The target is a globin domain-containing protein from Pseudomonadota: MLTHEQEKLINATAPVVAEHLNAITQRFYPLMFTRYPEVKPLFNEVHQQSGGQPRALANAVLAYVQLRSNPAQARATLDIVVSKHVSLGILPEQYPIVGECLLAAIGEVLGEAVTSEIADAWGALYNELAALLIDLEDPALP

The starting binder is a nanobody, numbered sequentially along its chain: DVQLQASGGGSVQAGGSLRLSCVASQNILSFDTLGWYRQVPGSQRERVALIVSDREYYAGSVEGRFTISRDNAKNSIYLQMNNLKPEDSAVYYCRARGRGSYWGQGTQVTVSS

All structures and binding outcomes here are computational predictions, and none has been measured.

The mutant Leu29Phe + Arg55Met strengthens the modelled interaction. In the binder's CDR2, Arg55 forms a salt bridge with target Glu7 but also lies against the like-charged target Arg68. Methionine gives up the bridge and keeps the packing, plausibly relieving repulsion, and binder Glu63 gains a salt bridge to target Arg75. CDR1 position 29 has no steady target contact before or after, although the two effects cannot be separated. This mutant becomes the working design.

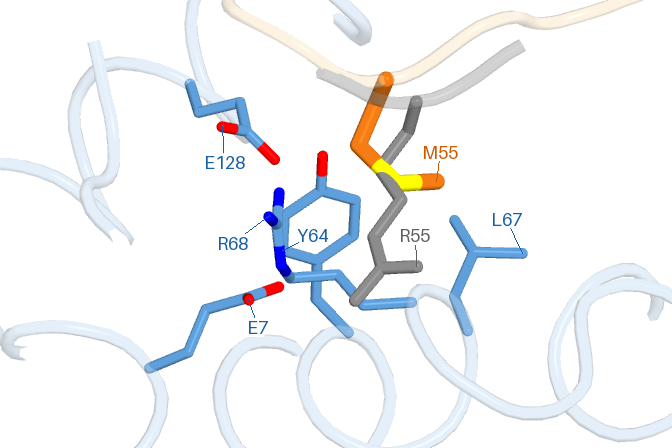
Arg55Met beside target Glu7, Arg68 and Glu128, with the old side chain gray, the new one orange and target residues blue. Here and below, any dashes link polar atoms that lie close in one sampled model; the text goes by what most predictions agree on, which may be fewer bonds.

With Ser53Asn, the modelled interaction gets stronger. This CDR2 serine touches target Met1 and Glu128 and hydrogen-bonds to Glu128 and the Leu2 backbone. Asparagine retains the Met1 contact and the bond to Glu128, while binder Arg97 gains packing against target Asp138. The local contacts do not clearly explain the gain. Asn53 is carried forward.

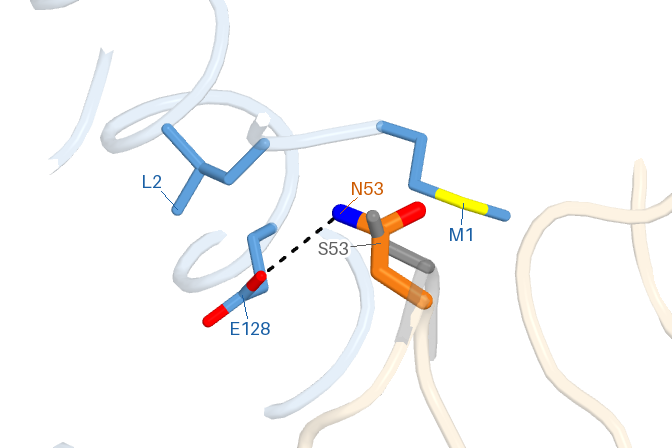
Ser53Asn with target Met1, Leu2 and Glu128.

Ser101Leu weakens the modelled interaction and is not kept. The CDR3 serine has no steady target contact, and leucine only grazes target Asp138, a poor partner for a hydrophobic group. Packing against target Glu128 also passes from binder Met55 to Asn53, so the cost may be indirect.

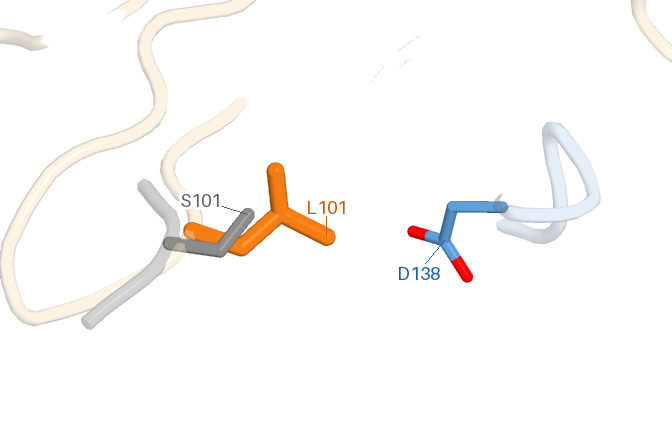
Ser101Leu with target Asp138.

Asp32Glu + Tyr57Trp leaves the modelled interaction essentially unchanged. Either acid at CDR1 position 32 just brushes target Ala131, and tryptophan at CDR2 position 57 covers target Arg75, Leu132 and Leu136 as tyrosine does. Binder Arg47 gains a hydrogen bond to the target Leu136 backbone, and binder Asn53 takes over from Met55 against target Glu128, with no net benefit. Neither replacement is adopted.

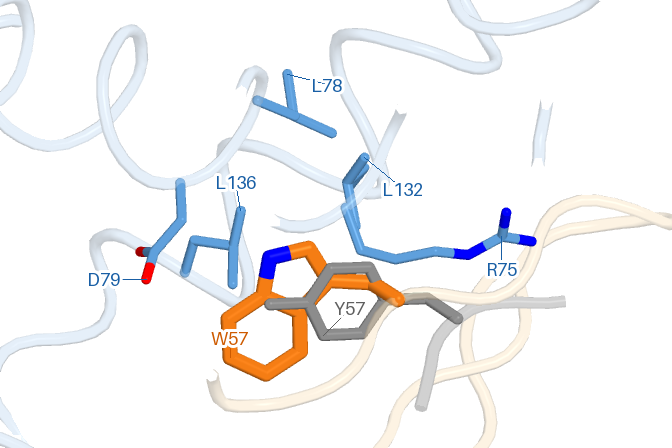
Tyr57Trp with target Arg75, Leu78, Leu132 and Leu136.

Tyr57Phe makes the modelled interaction much weaker. Tyrosine rests on target Arg75, Leu132 and Leu136, whereas the mutant cannot be placed reliably on the target. Only a hydroxyl is removed, and these packing contacts do not explain so large a loss. The working design is unchanged.

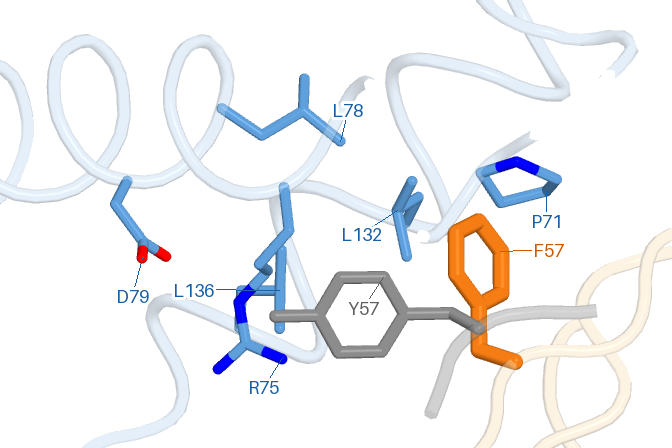
Tyr57Phe with target Pro71, Arg75, Leu132 and Leu136.

For Leu50Val + Glu56Asp, the modelled interaction is weaker, and both CDR2 replacements are dropped. Leu50 lies against target Asp135, which the shorter valine hardly reaches, while either acid at position 56 only skims target Pro71. Binder Glu63 loses its salt bridge to target Arg75, and binder Arg97 its packing against target Asp138. Reduced reach at position 50 is a plausible cause, but it is not tested alone.

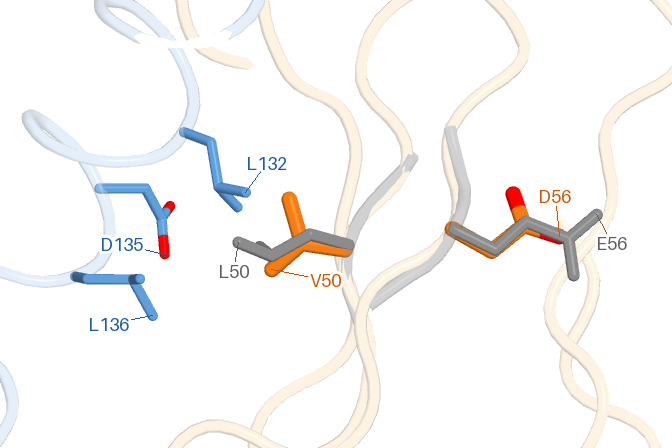
Leu50Val + Glu56Asp with target Leu132, Asp135 and Leu136.

Leu50Tyr greatly weakens the modelled interaction. Leucine fits against target Asp135, but with tyrosine no dependable binding arrangement emerges. The rigid aromatic ring may be too bulky for this spot on the target helix, and Leu50 stays.

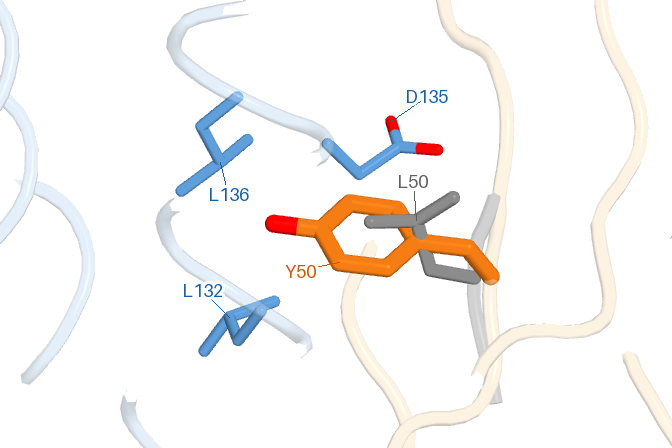
Leu50Tyr laid onto the working design's pose, with target Leu132, Asp135 and Leu136.

Under Asp32Asn + Leu50Asn, the modelled interaction becomes far weaker, and the binder's placement is uncertain. Position 32 loses a charge at its marginal contact with target Ala131, and position 50 turns polar where leucine meets target Asp135. Loss of nonpolar packing could be responsible, although either replacement may contribute. Neither is retained.

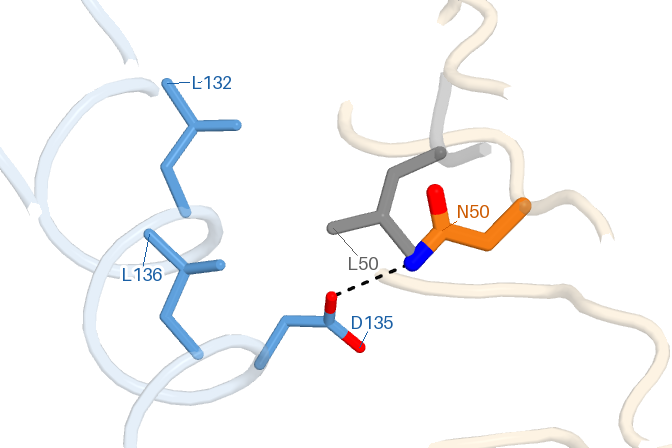
Leu50Asn with target Leu132, Asp135 and Leu136.

Asn53Trp gives a much weaker modelled interaction and is set aside. Asparagine touches target Met1 and hydrogen-bonds to target Glu128, while the mutant has no well-defined bound position. A large indole probably cannot reproduce the fit of the small amide beside the target's N terminus.

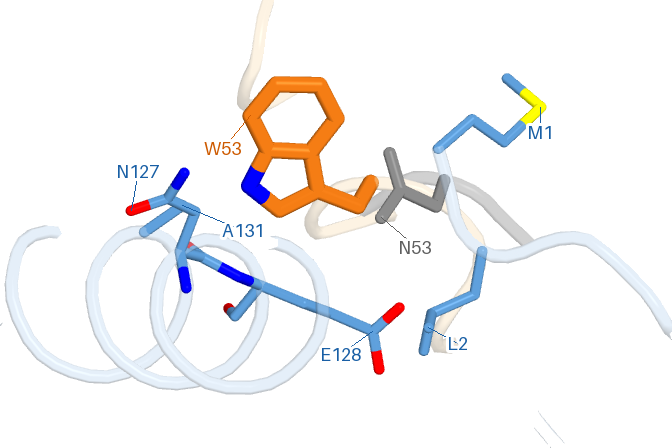
Asn53Trp overlaid on the working design's pose, with target Met1, Leu2 and Glu128.

With Val52Leu + Asn53Ala, the modelled interaction weakens sharply, and no reliable complex is predicted. Val52, in CDR2, sits against target Glu128 and Ala131. Leucine changes the length and branching there, while alanine removes the neighbouring side chain's hydrogen bond to target Glu128. Either change could account for the loss, and both are discarded.

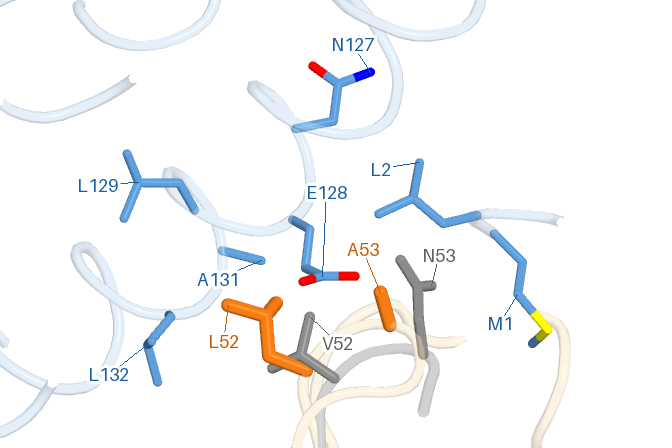
Val52Leu + Asn53Ala laid onto the working design's pose, with target Met1, Glu128, Ala131 and Leu132.

Val52Ile has little effect on the strength of the modelled interaction. Isoleucine preserves valine's beta branching and its contacts with target Glu128 and Ala131. It also reaches target Leu132, but binder Tyr57 loses its packing against target Arg75, which may offset the addition. The working design keeps valine.

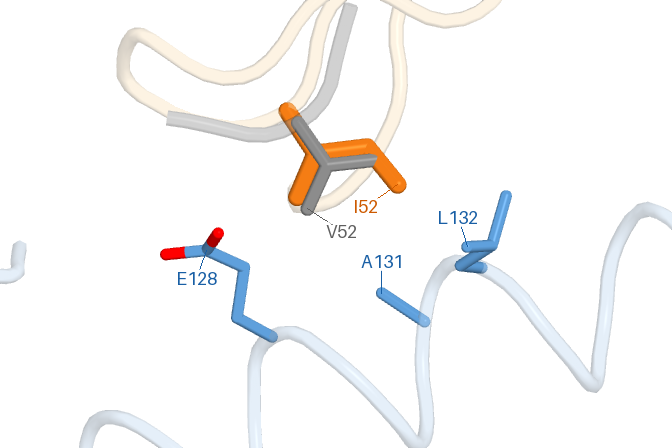
Val52Ile with target Glu128, Ala131 and Leu132.

Val52Lys + Tyr57Trp leaves the modelled interaction far weaker and is not adopted. The original side chains together cover target Arg75, Glu128, Ala131, Leu132 and Leu136, but the mutant's contacts cannot be assigned with confidence. Since Trp57 is tolerated alongside Asp32Glu, lysine is the likelier cause. Its long, charged chain may not suit a close packing site, even with target Glu128 nearby.

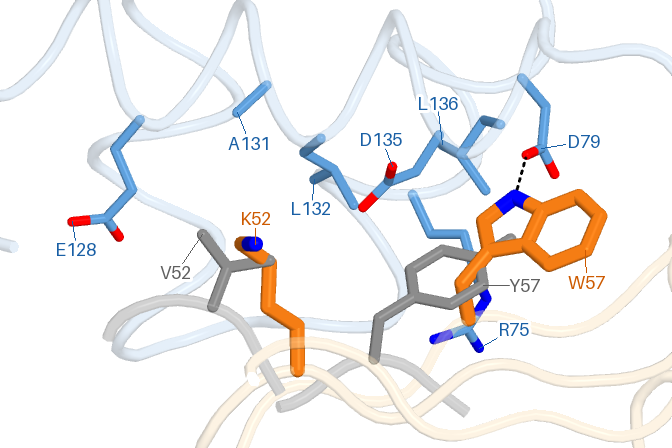
Val52Lys + Tyr57Trp with target Arg75, Glu128, Leu132 and Leu136.

After Arg97Pro, the modelled interaction is much weaker, with no credible bound arrangement. This CDR3 arginine lies along target Ile134, Asp135 and Asp138, hydrogen-bonding to the Ile134 backbone and forming a salt bridge with Asp138. Proline can supply neither polar interaction and may also distort the loop. Arg97 is retained.

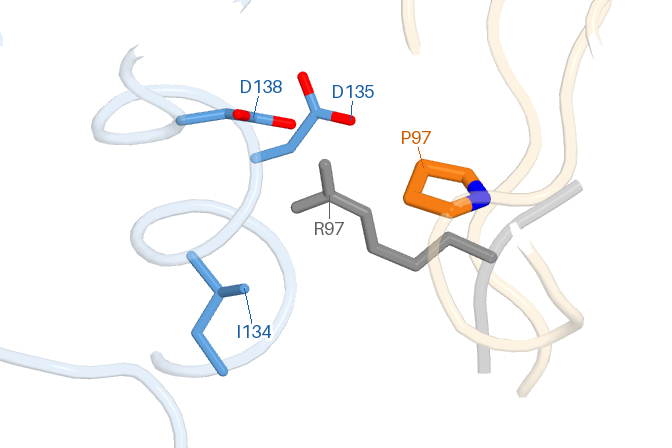
Arg97Pro overlaid on the working design's pose, with target Ile134, Asp135 and Asp138.

Leu50Met weakens the modelled interaction severely. Methionine is hydrophobic and close to leucine in size, yet putting it opposite target Asp135 leaves the binder without a dependable placement. Taken with the valine, tyrosine and asparagine mutants, this suggests that leucine's particular length and branching matter. Leu50 again stays.

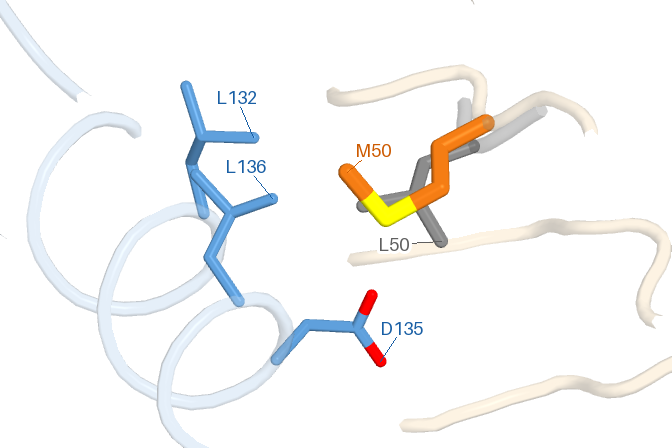
Leu50Met with target Leu132, Asp135 and Leu136.

With Tyr57Phe + Ser101Leu, the modelled interaction gets stronger, although each replacement alone weakens it. The binder shifts on the target. Phe57 keeps tyrosine's contacts with target Arg75, Leu132 and Leu136 and adds Leu78, a largely nonpolar setting that suits a phenyl ring. Leu101 lightly touches target Pro142, where serine has no steady partner.

Elsewhere, binder Phe29 now packs against target Leu2 and Thr3 and forms a backbone hydrogen bond with target Met1. In exchange, target Asp135 loses its hydrogen bond from binder Tyr37 and its salt bridge with binder Arg47, and binder Asn53 leaves target Met1. The gain may come from this rearrangement, though the contacts do not show why it takes both replacements. The pair enters the working design.

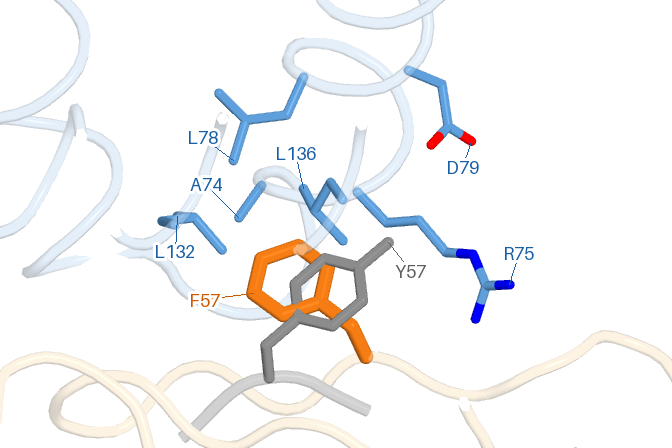
Tyr57Phe with target Arg75, Leu78, Leu132 and Leu136.

Ile28Phe + Arg95Met produces a far weaker modelled interaction, and the bound position becomes uncertain. Ile28, in CDR1, only grazes target Met1, whereas Arg95, in CDR3, forms a salt bridge with target Asp135 that neutral methionine cannot make. Losing this charge pair is a likely cause, but the added bulk at position 28 cannot be excluded. Neither replacement is kept.

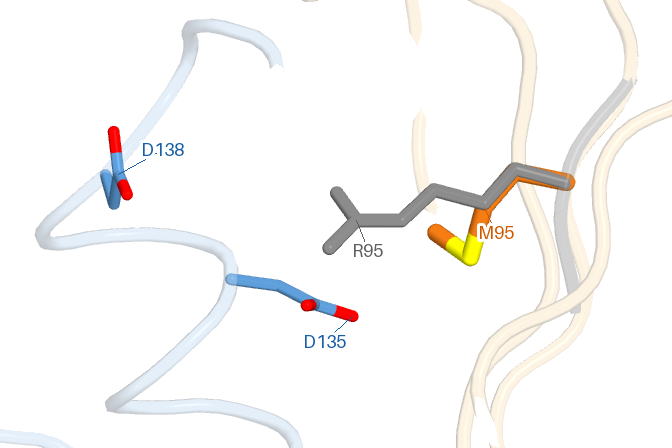
Arg95Met laid onto the working design's pose, with target Asp135 and Asp138.

The best design overall carries Leu29Phe + Ser53Asn + Arg55Met + Tyr57Phe + Ser101Leu: DVQLQASGGGSVQAGGSLRLSCVASQNIFSFDTLGWYRQVPGSQRERVALIVNDMEFYAGSVEGRFTISRDNAKNSIYLQMNNLKPEDSAVYYCRARGRGLYWGQGTQVTVSS

Its modelled interaction is much stronger than that of the starting nanobody, and its interface is predicted with moderate confidence.

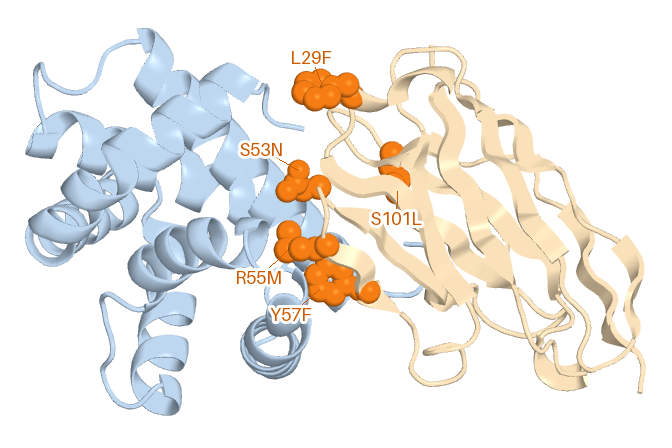
The final complex, with the target pale blue, the binder pale orange and side chains that differ from the start as orange spheres.

Against this target, the predictions favor positive charge facing the acidic C-terminal stretch, with closely fitted nonpolar groups beside it. Binder Arg95 and Arg97 form salt bridges with target Asp135, which also accepts a hydrogen bond from binder Thr33. Binder position 50 does best with leucine, against target Asp135 and Leu136. Position 52 accepts beta-branched valine or isoleucine near target Glu128 and Leu132. An aromatic ring at binder position 57 covers target Arg75, Leu78, Leu132 and Leu136, with phenylalanine favored only together with Leu101.

Around this core, the predictions favor a small polar residue at binder position 53, where asparagine finally hydrogen-bonds to target Arg68. The best design also has neutral Met55 against target Tyr64, Pro71 and Ala74, and Phe29 against the target's N terminus, though their separate contributions are unknown. The binder framework takes part too: Glu63 pairs with target Arg75, while Gln44, Arg45, Arg47 and Trp103 meet the target tail from Pro139 to Leu141.

The predictions disfavor reshaping binder Leu50, placing tryptophan at position 53 or proline at 97 and, on the evidence of paired replacements, introducing lysine at 52 or removing the charge at 95. They also favor judging replacements in combination, since two that are each unfavorable can together support a shifted pose with stronger predicted binding.